Q: What chemical problem does this site pose?

A: The target, an AbrB family transcriptional regulator from Marinoscillum, presents strands where valine, leucine and tryptophan lie beside charged side chains and exposed backbone. A binder must cover the greasy parts without stranding the polar groups. All structures and outcomes here come from computation, not experiment.

Q: The target sequence is: MAKRLVRILPEKIADHFQGDQYLSFVSHDATVTLATPLSLKSDTLKVKNTKGHILHLPLAQLDEIWAEVKAE
The starting nanobody is: QVQLVESGGGLVQAGGSLRLSCAASGRTDSIFFMGWFRQAQGKEREFVATIIWISGSSYYTNSVKGRFTISRDDATNTVYLQMNSLKPEDTAIYYCAAIDSFENINLTRPSNYNYWGQGTQVTVSS

Modelled complex:
């Protein structure tokens, strides 16, 4: 099955707090974080990565957010 | 299995230009990031540029910003590095590299890249 990537706007990130879907967060320094978004507080996104670690990603440091959408 | 093949290296005078190509073949549908690294004699392999395949967004090391441009051609699964205003300090073996994983990674770190080409020599004479 082919997968598609969809850009997630930062202002719509809260729509993804309820799922267990991993998103790809690309930062200004070329760091890529694969994680489930948990919450947003004071413009800092709390996420849980694929190893279960909690990370805090300031929105100001993010360039892109991507989600995989299953093609049917 | 992904195979990467670089081409376009050579000898050029300072101030000149070269365009490197990296053709990807095999299971390329799993490749998300492609980039260029270089290694000068006696030095460690260093980051030059990377491109995010889906968005076309690119990242560069500071010493090449404004002179080098990374680009992609989806139809041919090829990444290019246009190198302008070349300097003797750009002399190195240039390697194409690719990543097929989504783990937490830093695109400037060679150890995060799964696939590597054979390298192509770029020599810039003064």
């Amino acid at each position: 099955m082919a997968k598609r990537l969809v850009r997630i706007l930062p202002e719509k990130i809260a729509d993804h707090f309820q799922g267990d879907q991993y998103l790809s967060f690309v930062s200004h320094d070329a760091t890529v974080t694969l994680a489930t978004p948990l919450s947003l507080k004071s413009d800092t996104l709390k996420v849980k990565n694929t190893k279960g670690h909690i990370l805090h990603l300031p929105l100001a440091q993010l360039d892109e957010i991507w989600a995989e959408v299953k093609a049917e | 299995q992904v195979q990467l093949v670089e081409s376009g290296g050579g000898l050029v005078q300072a101030g000149g230009s070269l365009r490197l190509s990296c053709a990807a073949s095999g299971r390329t549908d799993s490749i998300f990031f492609m980039g260029w690294f270089r290694q000068a004699q006696g030095k460690e392999r260093e980051f030059v540029a990377t491109i995010i395949w889906i968005s076309g967004s690119s990242y560069y090391t500071n010493s090449v910003k404004g002179r080098f441009t990374i680009s992609r051609d989806d139809a041919t699964n090829t990444v290019y590095l246009q190198m302008n205003s070349l300097k003797p300090e750009d002399t190195a073996i240039y390697y194409c590299a690719a990543i097929d994983s989504f783990e937490n990674i830093n695109l400037t770190r060679p150890s995060n890249y799964n696939y590597w080409g054979q390298g192509t020599q770029v020599t810039v004479s003064s």
How do they meet?

A: Numbering runs sequentially along each chain, not by an antibody scheme. In CDR1, binder Phe32 and Phe33 rest on target Leu5 and Val32, respectively. CDR2 covers target Val26 and Trp66 and hydrogen-bonds to Asp63 and Glu64. In CDR3, binder Ile105 and Leu107 pair backbone to backbone with target Val32 and Ala30.

Q: What does S55K/F102L do? Binder Ser55 in CDR2 hydrogen-bonds to target Glu64, while Phe102 in CDR3 grazes target Ser24, Leu34 and Glu68.

A: The modelled interface deteriorates, and no reliable pose emerges. Lysine may be too long to replace serine's short hydrogen bond, but either mutation could be responsible. The starting sequence remains the working design.

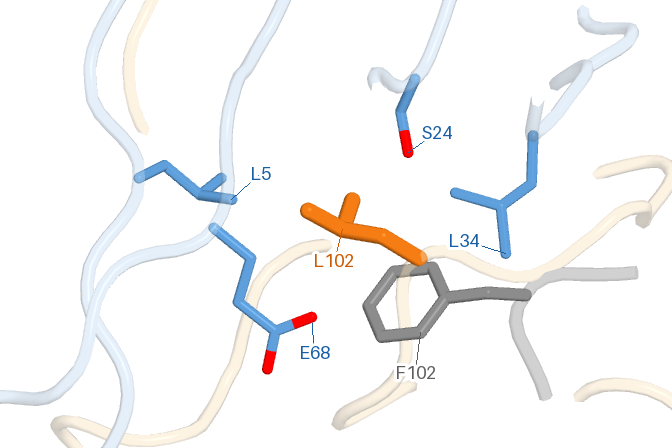
F102L near target Leu5, Ser24, Leu34 and Glu68, with the old side chain gray, the new one orange and target residues blue. Dashes in these pictures mark polar contacts in a single prediction; the discussion ignores those that don't recur across predictions.

Q: And E103W? Binder Glu103 in CDR3 only brushes target Val32 and Leu34.

A: It underperforms in silico and is dropped. Tryptophan does pack against target Leu34, so the contacts don't explain the loss; a bulky ring may simply suit this loop poorly.

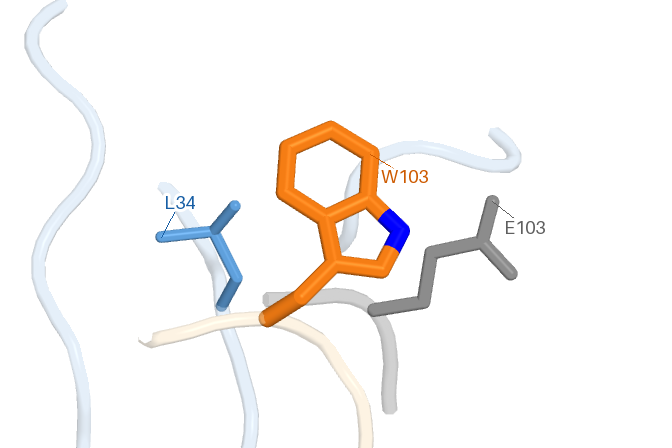
E103W beside target Leu34.

Q: Binder Phe33 rests on target Val32. What happens with F33L?

A: The predicted effect is strongly negative, leaving the binder without a dependable placement. Leucine is still hydrophobic, but probably cannot fill the space that the flat ring occupies against the valine. Phe33 stays.

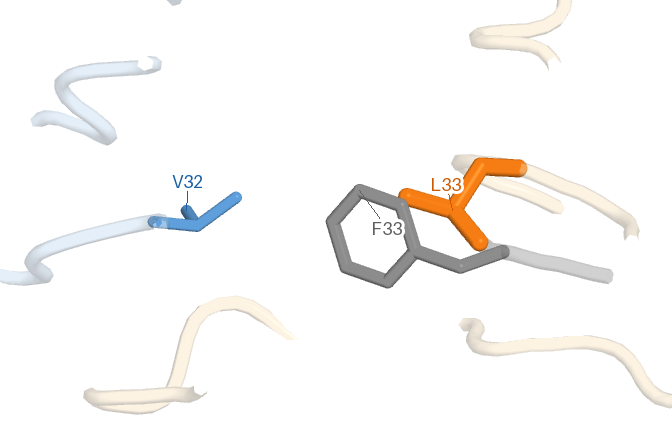
F33L beside target Val32.

Q: How about S57R/Y59H/F102M? In CDR2, binder Ser57 hydrogen-bonds to target Glu64, and Tyr59 lies across target Val26, His28, Ala30 and Asp63, hydrogen-bonding to the last. Binder Phe102 makes only glancing contact.

A: The combination is computed to be unfavorable and is discarded. With no trustworthy pose, the cause is uncertain. Histidine would shorten the reach of a well-connected tyrosine, but this step cannot separate the three mutations.

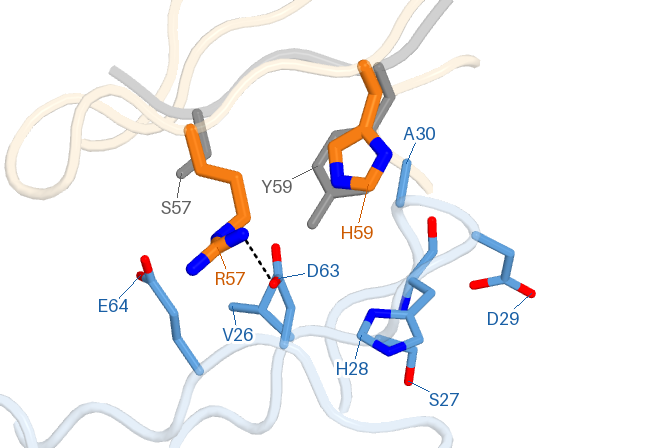
Y59H and S57R near target Val26, His28, Ala30, Asp63 and Glu64.

Q: Take D29S/E103D. Binder Asp29 in CDR1 has no steady partner, and Glu103 skims target Val32 and Leu34.

A: The modelled interface improves, and both mutations enter the working design. Binder Ser29 packs on target Met1 and Ala2, forming a backbone hydrogen bond with the latter. Binder Asp103 settles against target Leu34, and Phe102 gains packing on target Val32. Smaller side chains may let both loops approach more closely, though neither mutation can claim the credit alone.

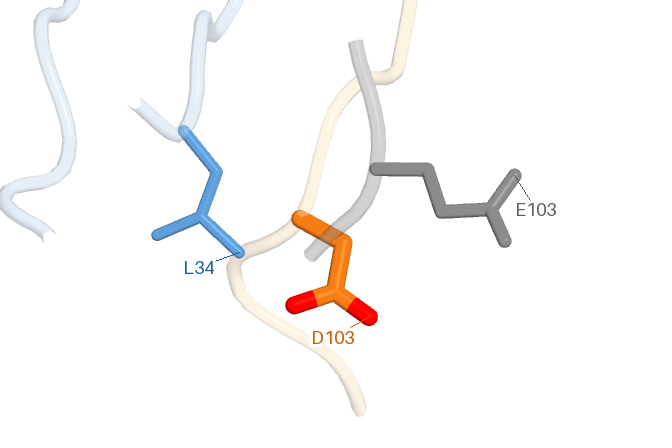
E103D beside target Leu34.

Q: What about S29Y/D103T/L107T? Binder Ser29 and Asp103 hold those new contacts, while Leu107 packs on target Ala30 and Val32 beside its backbone bond.

A: This underperforms badly in silico, yields no credible pose and is set aside. Tyrosine could crowd the target's N-terminus, and threonine at 107 offers less hydrophobic cover, but the blame cannot be apportioned.

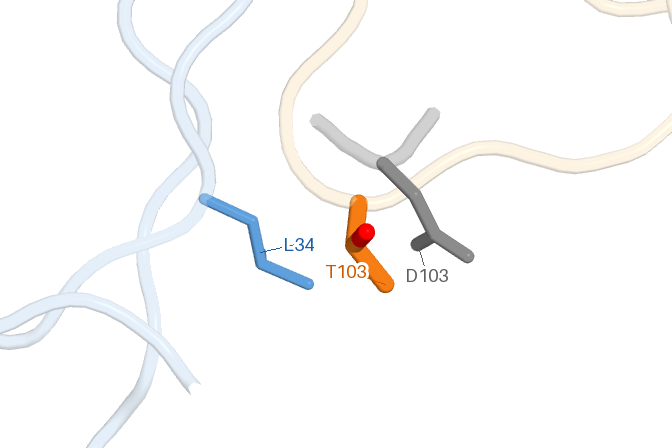
D103T near target Leu34, with the variant laid onto the earlier design's pose.

Q: Binder Asp103 leans on target Leu34. How does D103L fare?

A: Its predicted effect is negative, so Asp103 stays. The leucine only skims target Val32 and Leu34, and binder Phe102 and Ile105 both lose their packing on Val32. As with tryptophan, a hydrophobic side chain here brings no benefit, perhaps because a short polar one better supports the loop's shape.

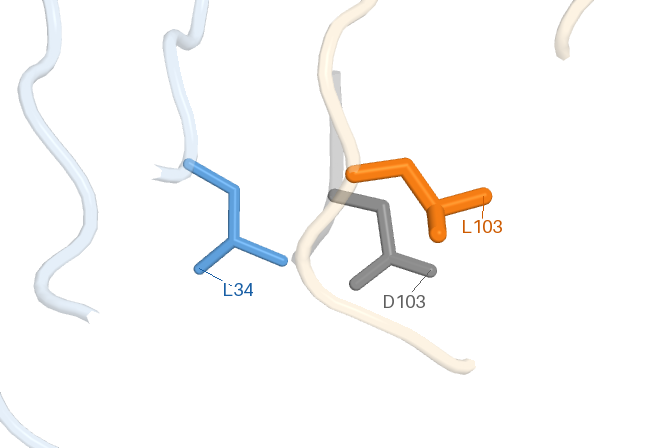
D103L beside target Leu34.

Q: And L107E, where the binder's leucine covers target Ala30 and Val32 and bonds to the Ala30 backbone?

A: The modelled interface deteriorates sharply, with no convincing docked arrangement, and the mutation is rejected. Glutamate would put a charge against nonpolar side chains, where shedding its water is costly. That probably unsettles the backbone pairing too.

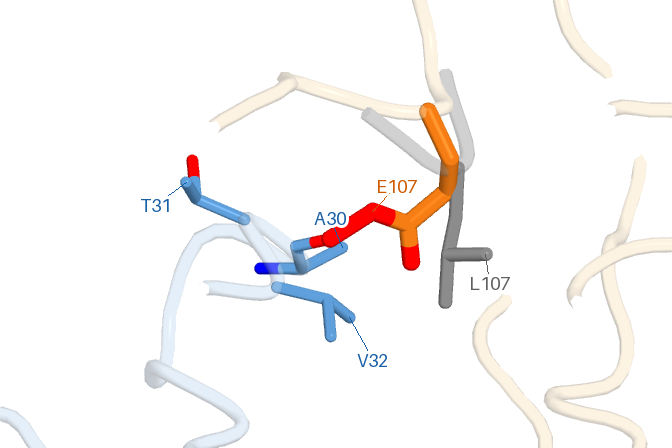
L107E near target Ala30, Thr31 and Val32.

Q: What comes of F33Y/Y59E/F102Y? Binder Phe33 sits on target Val32, Tyr59 spans the patch from target Val26 to Asp63, and Phe102 here touches target Leu5, Ser24, Val32 and Trp66.

A: The set is computed to be highly unfavorable and is not kept. Its pose is too uncertain to read. Glutamate at 59 might repel target Asp63, and the two added hydroxyls might intrude on hydrophobic packing, but none is tested separately.

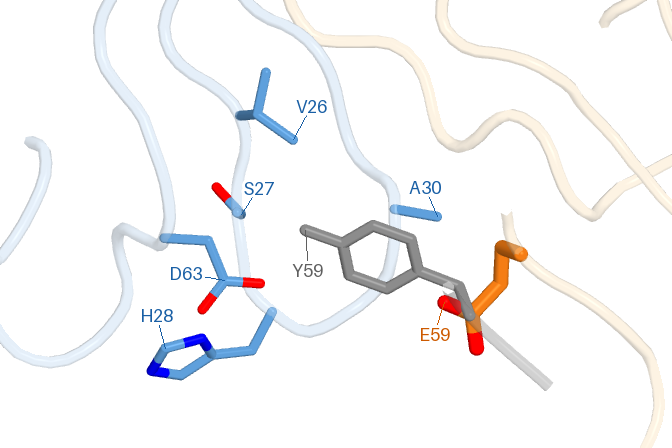
Y59E near target Val26, Ser27, His28, Ala30 and Asp63.

Q: What does S57R do by itself, replacing the binder serine that hydrogen-bonds to target Glu64?

A: It outperforms the working design in silico and is carried forward. Arginine packs against target Asp63 and Glu64 and forms salt bridges with both, which apparently outweighs the like charge of nearby target Arg7. This suggests that the earlier loss with S57R came from its companion mutations, although the background has since changed.

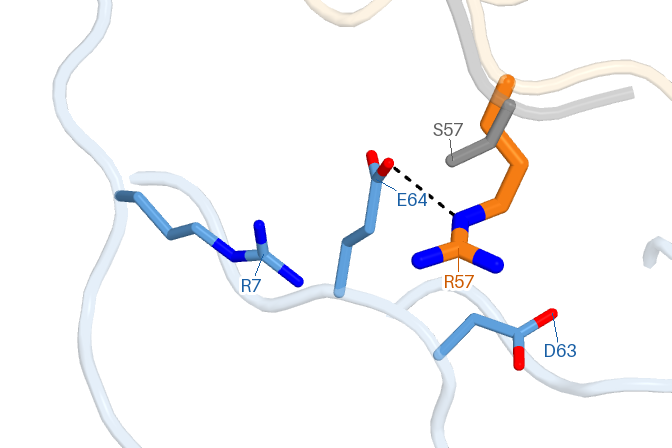
S57R among target Arg7, Asp63 and Glu64.

Q: Consider S55Q/L107I. Binder Ser55 bonds to target Glu64 and now touches Trp66; binder Leu107 still covers target Ala30 and Val32.

A: The predicted effect is heavily negative, and neither is retained. The pose shifts: Gln55 lies on target Leu5 instead, while Ile107 keeps its backbone bond but packs only on Val32. Binder Asp103 and Asn104 gain hydrogen bonds to target Asn49 and Thr33, respectively. However, binder Phe32 and Ile54 leave target Leu5, and Ile52 leaves Val26. The new polar contacts seem poor compensation for that lost packing.

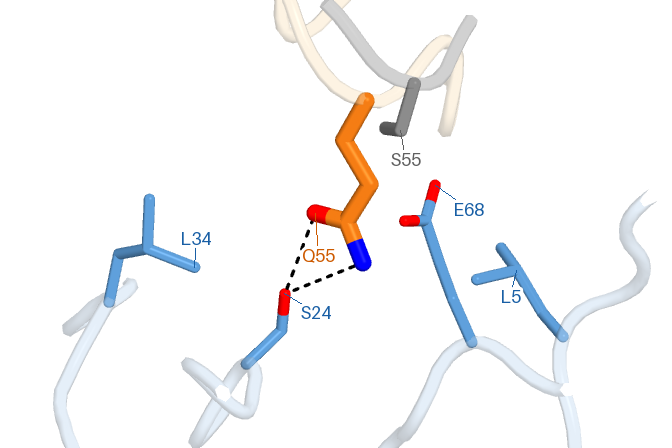
S55Q with target Leu5, Ser24, Leu34 and Glu68, the old binder laid onto the new pose.

Q: Binder Ile105 both packs on target Val32 and pairs with its backbone. What about I105L?

A: The swap is computed to be unfavorable, so it is not adopted. The backbone bond survives and binder Phe102 gains contact with target Ser24, but Leu105 does not pack on Val32. In these surroundings, moving the side chain's branch seems to spoil the fit.

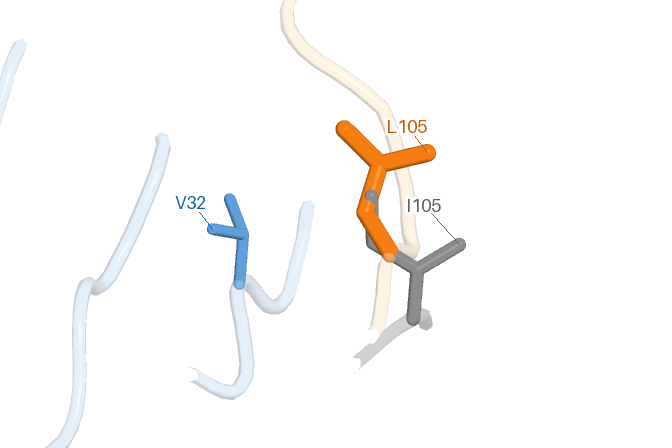
I105L beside target Val32.

Q: And S55R, given that binder Ser55 contacts target Glu64 and Trp66?

A: The modelled interface deteriorates greatly, and serine stays. Arg55 finds no lasting partner, binder Ile105 loses its packing on target Val32, and binder Arg57 is no longer close to target Arg7. Lysine, glutamine and arginine at 55 have all appeared in losing variants, suggesting that a short hydrogen bonder fits better, even beside an acid.

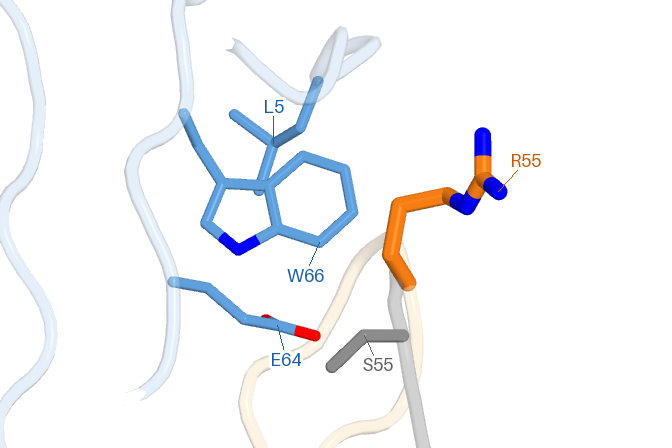
S55R near target Leu5, Glu64 and Trp66.

Q: What happens with S58A/F102M/I105L? Binder Ser58 in CDR2 has no regular target contact, while Phe102 and Ile105 both pack on target Val32.

A: The predicted effect is positive, and all three join the working design. Ala58 still has no partner, Met102 packs on target Ser24, and Leu105 now keeps both the packing and the backbone bond with Val32. Binder Tyr59 gains packing on target Asp63, and Asn104 packs on target Leu34 and hydrogen-bonds to Thr50. In exchange, binder Ser55 leaves target Trp66, and Asn106 loses hydrogen bonds to target Asp29 and Thr31. Since I105L alone was unfavorable, context matters; flexible methionine may let the loop resettle around the leucine.

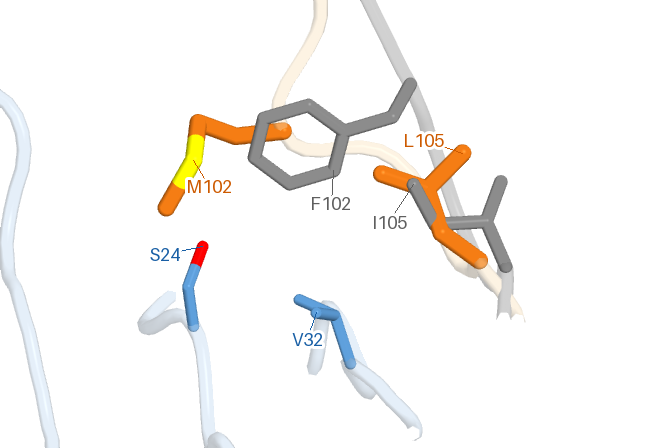
F102M and I105L near target Ser24 and Val32, with the old binder laid onto the new pose.

Q: Binder Leu105 now holds target Val32 through side chain and backbone. How does L105V compare?

A: Valine underperforms in silico, so leucine remains. Both contacts persist and therefore don't explain the difference, though the shorter side chain may bury less surface.

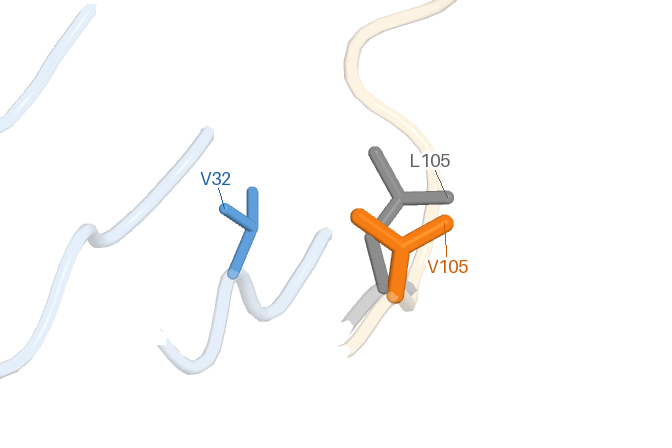
L105V beside target Val32.

Q: And T28V/F33W/I54L? In CDR1, binder Thr28 touches target Met1 and Phe33 touches Val32; in CDR2, Ile54 packs on target Leu5 and Trp66.

A: Together they are computed to be unfavorable and are left out. All three retain their partners, Leu54 adds target Ala2, and binder Met102 reaches target Leu5. These contacts offer no explanation, and touching more residues need not mean fitting better.

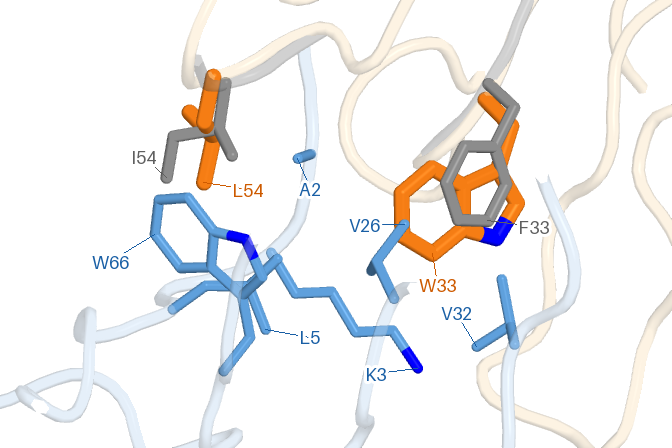
I54L and F33W near target Ala2, Leu5, Val26, Val32 and Trp66.

Q: Which design is best overall?

A: The one carrying D29S/S57R/S58A/F102M/E103D/I105L. It far outperforms the start in silico, though its predicted interface is only moderately confident. Its sequence is: QVQLVESGGGLVQAGGSLRLSCAASGRTSSIFFMGWFRQAQGKEREFVATIIWISGRAYYTNSVKGRFTISRDDATNTVYLQMNSLKPEDTAIYYCAAIDSMDNLNLTRPSNYNYWGQGTQVTVSS

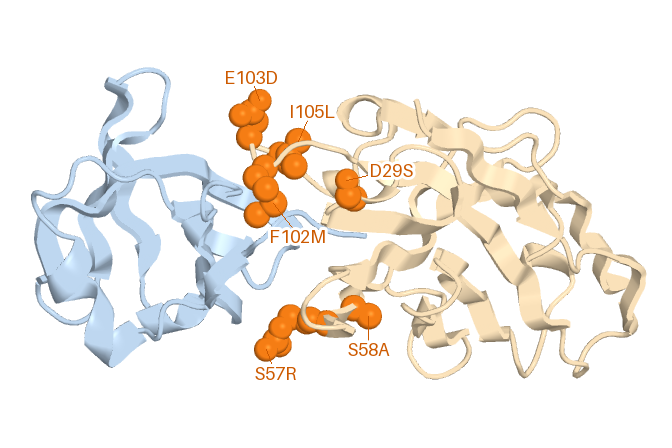
The final complex, with the target pale blue, the binder pale orange and side chains that differ from the start as orange spheres.

Q: What does this target want from a binder?

A: The predictions favor well-fitted hydrophobic cover around backbone pairing. Binder Phe33, Leu105 and Leu107 gather on target Val32, with the two leucines bonding to the target's backbone. Binder Phe32, Ile52 and Ile54 cover target Leu5, Val26 and Trp66, while Thr28, Ile31, Met34, Trp53 and framework Asn77 surround target Met1.

At the target's acidic pair, Asp63 and Glu64, they favor a short hydrogen bonder at binder position 55, arginine at 57 and tyrosine at 59. Binder Asn104 adds hydrogen bonds to target Thr50 and the Leu34 backbone. Ser29 with Asp103, and Ala58 with Met102 and Leu105, are supported only as groups, and Ser29, Ala58 and Asp103 are not among the final model's steady contacts.

The predictions argue against shrinking binder Phe33, placing an acid at 107, lengthening Ser55, shortening Leu105 or putting a large hydrophobe at 103.